# Side-chain changes in a minibinder against a phage tail assembly protein

The target was a phage tail assembly protein, possibly a single domain of it. Its site consisted mainly of helical surface, with loop residues near both chain ends. All structures and binding outcomes here came from prediction, with nothing measured.

Target sequence: MTTKKLPDYLKLNEQTGHIDITLARPLNVDGANVTVLRMREPTVADQEVAVDAAGSDASREIAMFANLCEVSPDQIRKMALRDYKRLQEAFVNFTI

Starting 89-residue binder: NKRRKKIMKKLKKIGDKLVDERFEEYLEEFKKTDNPEEVAKEILKEIMLALIDEAGLEGFFSAMDLVQYFSPKFRKILKKAEKELKKKQ

Binder helices 2 and 3 and their connecting loop faced the site. Each mutant was built on the running best and compared with it.

## Helix 2 and the turn into helix 3

K45Q/L49H/F60L was flagged for a large predicted affinity loss and gave no reliable pose. Binder K45 had hydrogen-bonded to target N93, L49 had rested on target E89 and V92, and F60 on target E61, F65, Q88 and F91. Lost nonpolar contact was a plausible cause, though no single mutation could be blamed.

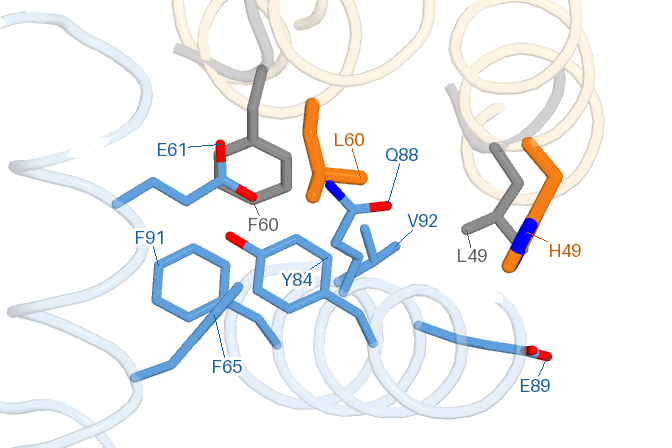
F60L and L49H overlaid on the earlier pose near target F65, E89, F91 and V92, with old side chains gray, new ones orange and target residues blue. Dashes in these pictures mark polar contacts in a single prediction; the text goes by what most predictions agree on, which may be fewer bonds.

Predicted binding of D53N/F61Y fell far below the running best. Binder D53 had grazed target K85, while F61 had lain against target R60, E61 and M64. Removing a charge or adding a ring hydroxyl might have hurt, but the complex was too uncertain to tell.

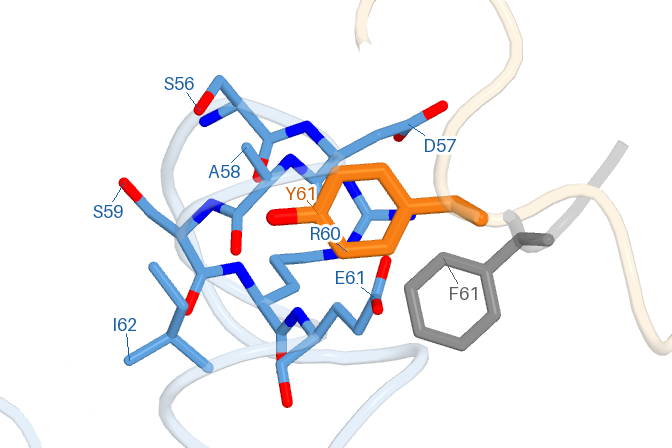
F61Y overlaid on the earlier pose near target D57, R60 and E61.

With E29D/L57F/E58G, the binder ranked above the running best in predicted binding, and all three mutations were kept. In the loop, F57 extended the leucine's contact with target Y84 to A58 and I62, and G58 removed a carboxylate near target D57. Binder F60 also reached target M64, while position 29 made no steady contact. Broader packing and reduced repulsion could both have contributed.

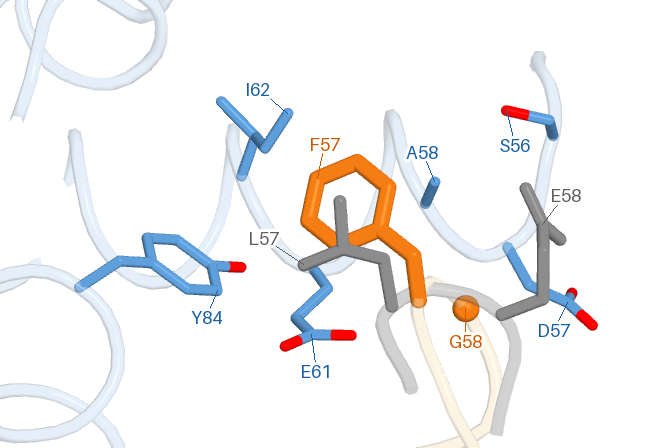
L57F and E58G beside target D57, A58, I62 and Y84.

## Position 49 and the start of helix 3

L49R/F60Y was predicted to be weaker than the running best, and its pose shifted. Binder R49 left target V92, touching P7 and E89 and hydrogen-bonding to the K5 backbone. Binder Y60 only brushed target D57, suggesting that a hydroxyl suited the phenylalanine's partly aromatic site poorly.

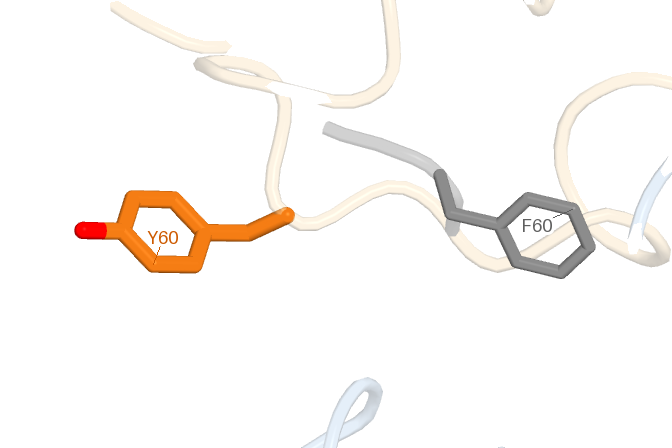
F60Y, with the old binder overlaid on the new pose.

K45G/L49R drew a flag for a large predicted affinity loss. Glycine removed a positive charge near target K4, but also gave up the N93 hydrogen bond and packing on V92 and N93, and may have loosened helix 2. Binder R49 retained target E89 but lost V92.

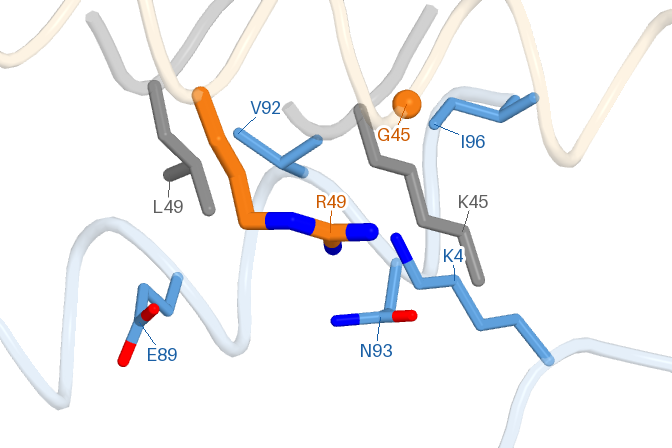
K45G and L49R near target K4, E89, V92, N93 and I96.

For L49R/G58A, computed binding showed a large loss, without a dependable pose. Arginine replaced the leucine covering target V92, and alanine added a methyl where the loop skimmed target D57, A58 and E61. Either might have been unfavorable.

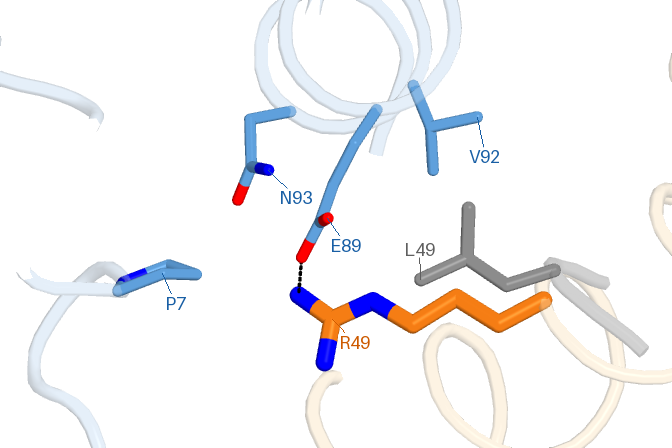
L49R near target P7, E89, V92 and N93.

L49R/I52T was expected to rank far below the running best. Binder R49 formed a salt bridge with target E89 and a hydrogen bond to Y9, but left V92, as did binder K45. The smaller T52 lost the isoleucine's light contact with target Q88 and V92. The new polar bonds apparently did not compensate.

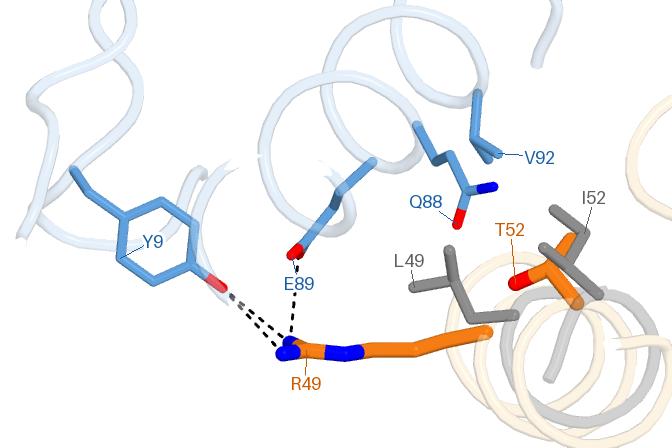
L49R and I52T near target Y9, Q88, E89 and V92.

G59A/F60I/V67S was much weaker than the running best in the predictions. Binder A59 and I60 gained backbone hydrogen bonds to target E61, but I60 lacked the ring's reach to target M64 and F65. Binder S67 lost target I96, and binder M64 lost target F91 and V92. This depleted packing probably outweighed the gains, which included a salt bridge from binder R4 to target D57.

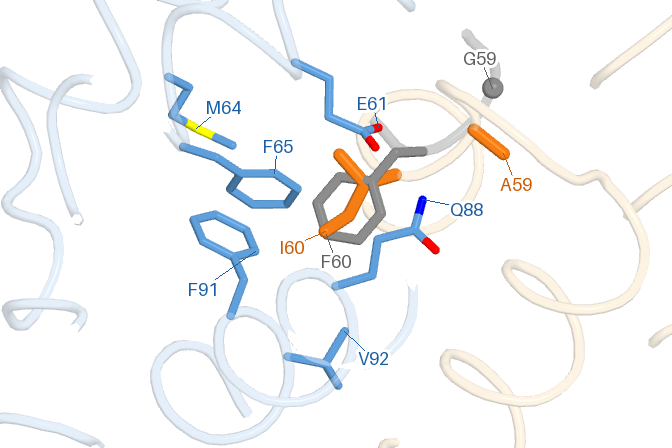
F60I and G59A near target E61, M64, F65 and F91.

## The periphery

R3K/T33S/D65S was flagged as leaving predicted affinity about unchanged and was not kept. None of these binder positions contacted the target steadily, before or after mutation.

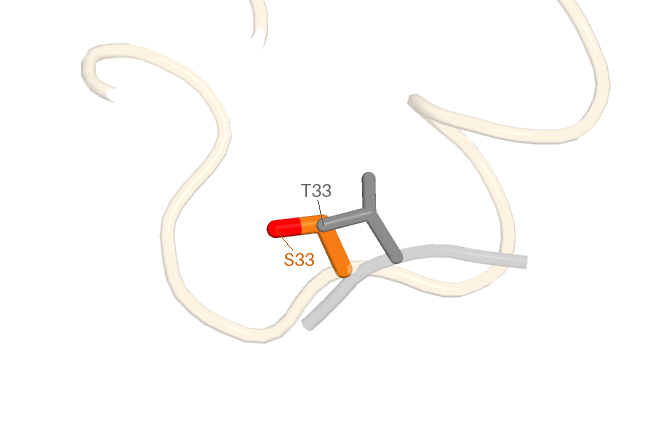
Close-up of T33S in the binder.

Modelled binding of N1S/E42N/S71E showed parity with the running best, which stayed in place. Binder N42 lost the glutamate's glancing contact with target K5, and the other two positions remained off the interface.

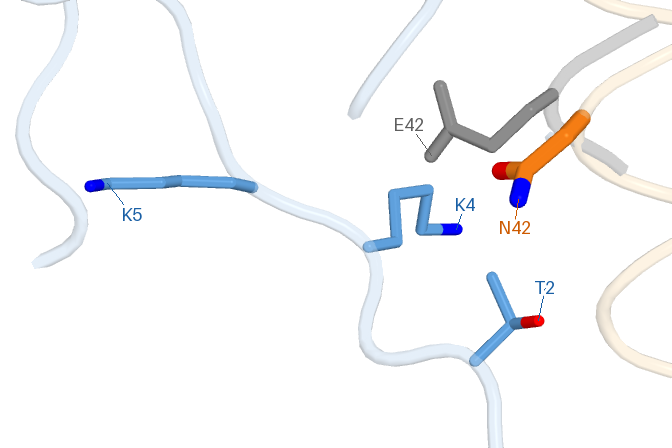
E42N near target T2, K4 and K5.

## The target's C-terminal end and the binder loop

With M64N/V67Y, the binder was predicted to rank far below the running best, and no pose was well supported. Binder M64 had covered target F91 and V92, and V67 had met target I96. A short polar amide and a bulky ring were plausibly poor substitutes against this hydrophobic patch.

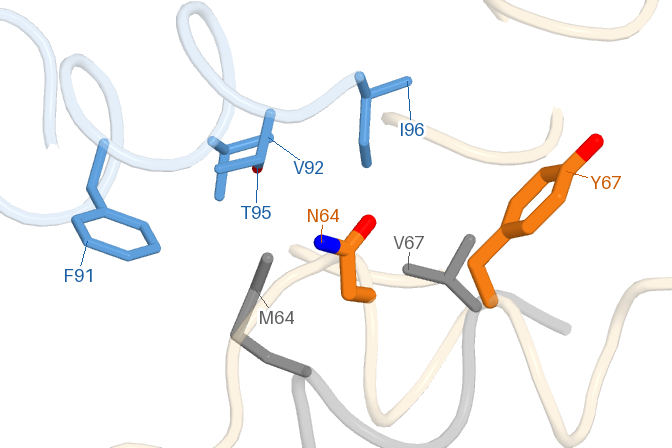
M64N and V67Y overlaid on the earlier pose near target F91, V92 and I96.

L44I/F57M was roughly equivalent to the running best in predicted binding and was not retained. Binder I44 preserved contact with target I96. Binder M57 kept target A58 and Y84 but lost I62, while G58 gained a backbone hydrogen bond to target E61. Both positions appeared to tolerate another nonpolar shape.

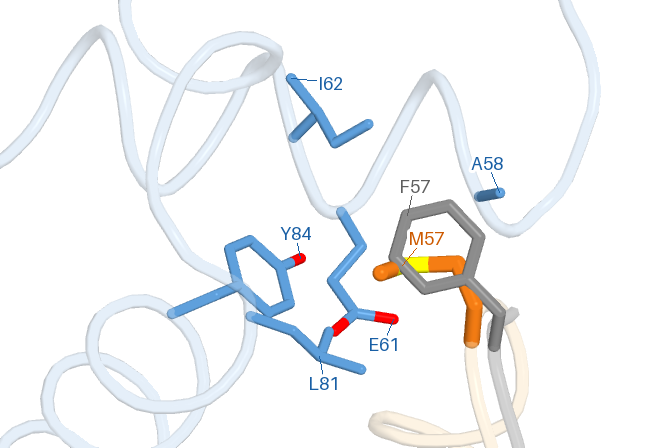
F57M near target A58, I62 and Y84.

M48I/F74L was flagged for a predicted affinity gain and became the running best. Binder I48 rested on target I96 as methionine had, position 74 made no steady target contact, and binder F60 lost target M64. These contacts did not explain the improvement.

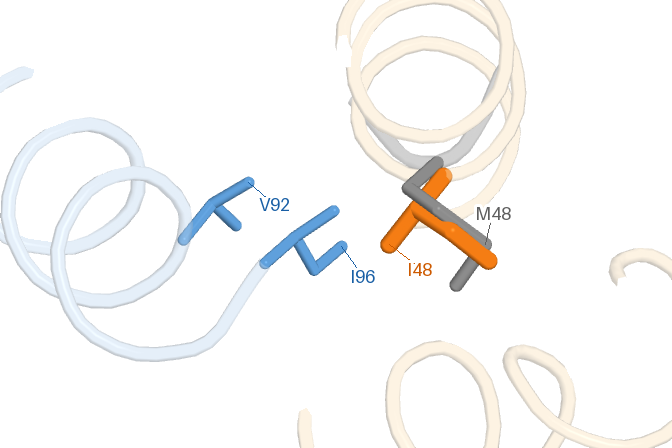
M48I near target V92 and I96.

Predicted binding of K41Y/L44F dropped sharply from the running best. Binder K41 had only grazed target I96, whereas Y41 lay against it and K4 and hydrogen-bonded to N93. However, F44 lost the leucine's close contact with target I96, and binder K45 lost its packing on target V92 and I96. The added rings may have crowded this corner.

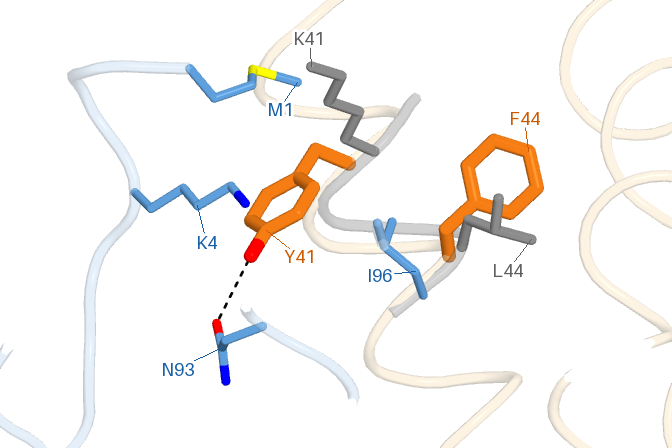
K41Y and L44F near target K4, N93 and I96.

## The loop and its flanking helices

E42P/F60H was expected to rank far below the running best. Binder P42 still touched target K4, although proline could have strained helix 2. In a shifted pose, the more polar H60 left target E61, F65, Q88 and F91 and merely skirted D57, much as tyrosine had. Binder F57 also lost target A58 and I62.

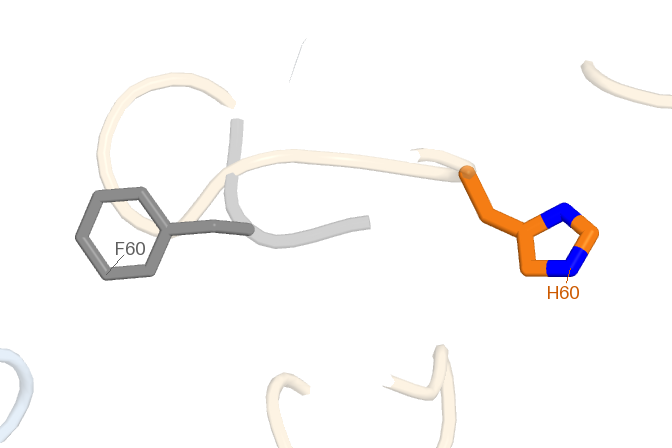
F60H, with the old binder overlaid on the new pose.

K41L/K45I/G58N was predicted to be much weaker than the running best and yielded no trustworthy pose. Binder K41 had lain at the edge of target I96. Isoleucine could not reproduce the hydrogen bond from binder K45 to target N93, and asparagine added bulk to the loop near target E61. Their separate effects were unresolved.

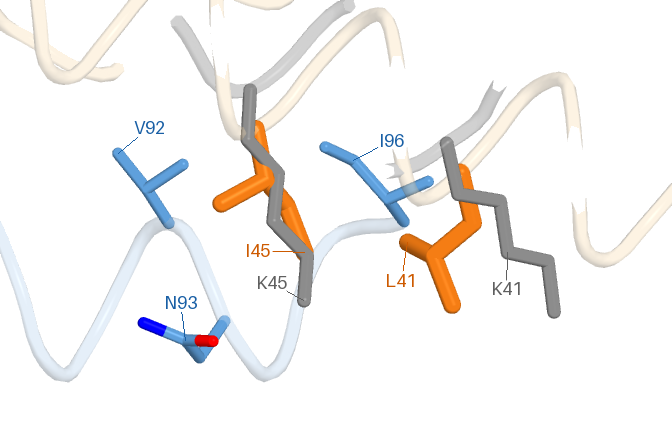
K45I and K41L near target V92, N93 and I96.

D29E/F57I was flagged for a predicted affinity gain and was carried forward. The restored binder E29 lost the aspartate's faint contact with target M1. Binder I57 kept target A58 and Y84 but not I62, and binder F61 left target E61. Meanwhile, binder G58 and F60 formed backbone hydrogen bonds to target E61, and I52 settled against target Q88. The smaller side chain at 57 may have let the loop seat better.

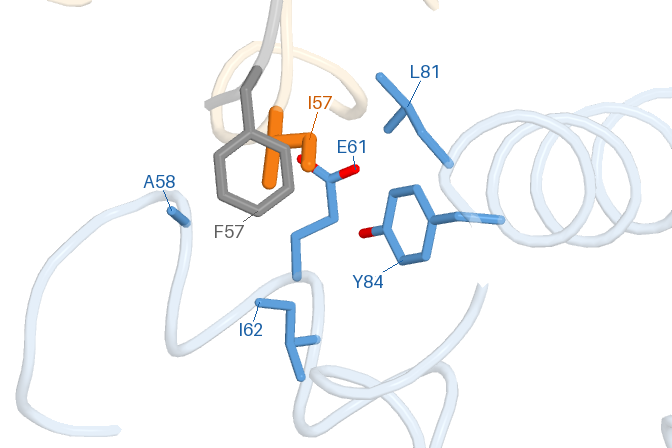
F57I near target A58, E61, I62 and Y84.

For I57Y/G58K, computed binding showed a large loss relative to the running best. Binder Y57 retained target A58 and Y84, but K58 scarcely met target D57 despite their opposite charges. The backbone hydrogen bonds from binder positions 58 and 60 to target E61 disappeared, as did the contact of binder I52 with target Q88, suggesting that the added bulk unseated the loop.

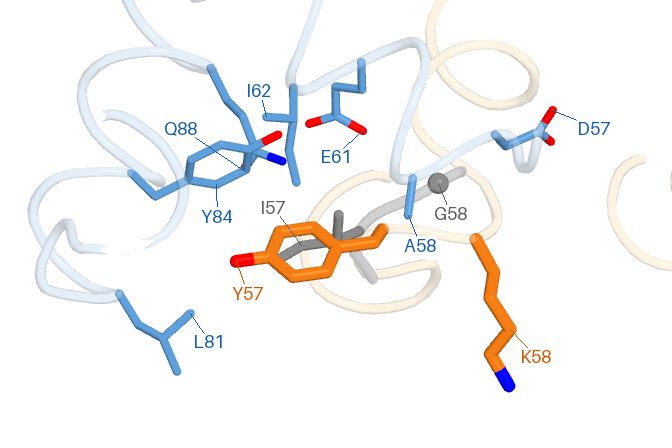
I57Y and G58K near target D57, A58, E61 and Y84.

## What this target wants from a binder

The best design carried M48I/L57I/E58G/F74L. It had a confidently modelled interface and was predicted to bind far better than the starting design.

Final sequence: NKRRKKIMKKLKKIGDKLVDERFEEYLEEFKKTDNPEEVAKEILKEIILALIDEAGIGGFFSAMDLVQYFSPKLRKILKKAEKELKKKQ

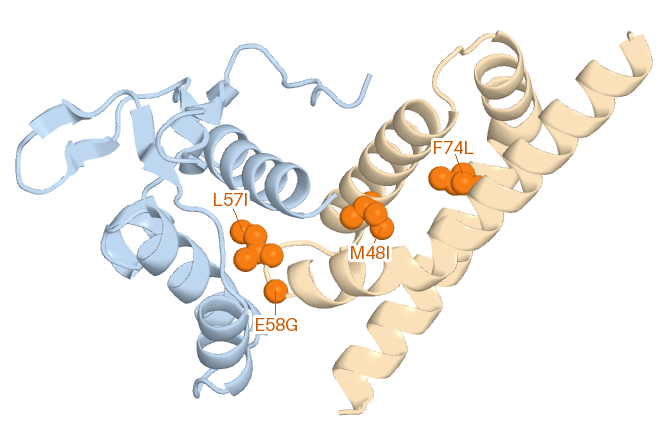
The final complex, with the target pale blue, the binder pale orange and side chains differing from the start as orange spheres.

The predictions favored a largely nonpolar binder face, although mutations always came in groups, so individual preferences remained inferences. Binder F60 lay against target M64, F65 and F91, and every mutant replacing it scored lower. Binder F61 met target A50 and M64, while binder L49 and M64 covered target V92. Aliphatic side chains at binder positions 44, 48 and 67 suited target I96, as isoleucine at 52 suited target Q88.

In the binder loop, the predictions favored a hydrophobic residue at 57, with isoleucine in the best design, against target A58 and Y84. Glycine followed at 58, its backbone and that of F60 hydrogen-bonding to target E61. Binder K45 supplied both a long aliphatic stem for target V92 and I96 and a hydrogen bond to N93.

The predictions argued against arginine at binder position 49, polar replacements at 60, 64 and 67, paired aromatic rings at 41 and 44, and any side chain tried in place of G58. New polar bonds did not rescue mutants that gave up the central nonpolar packing.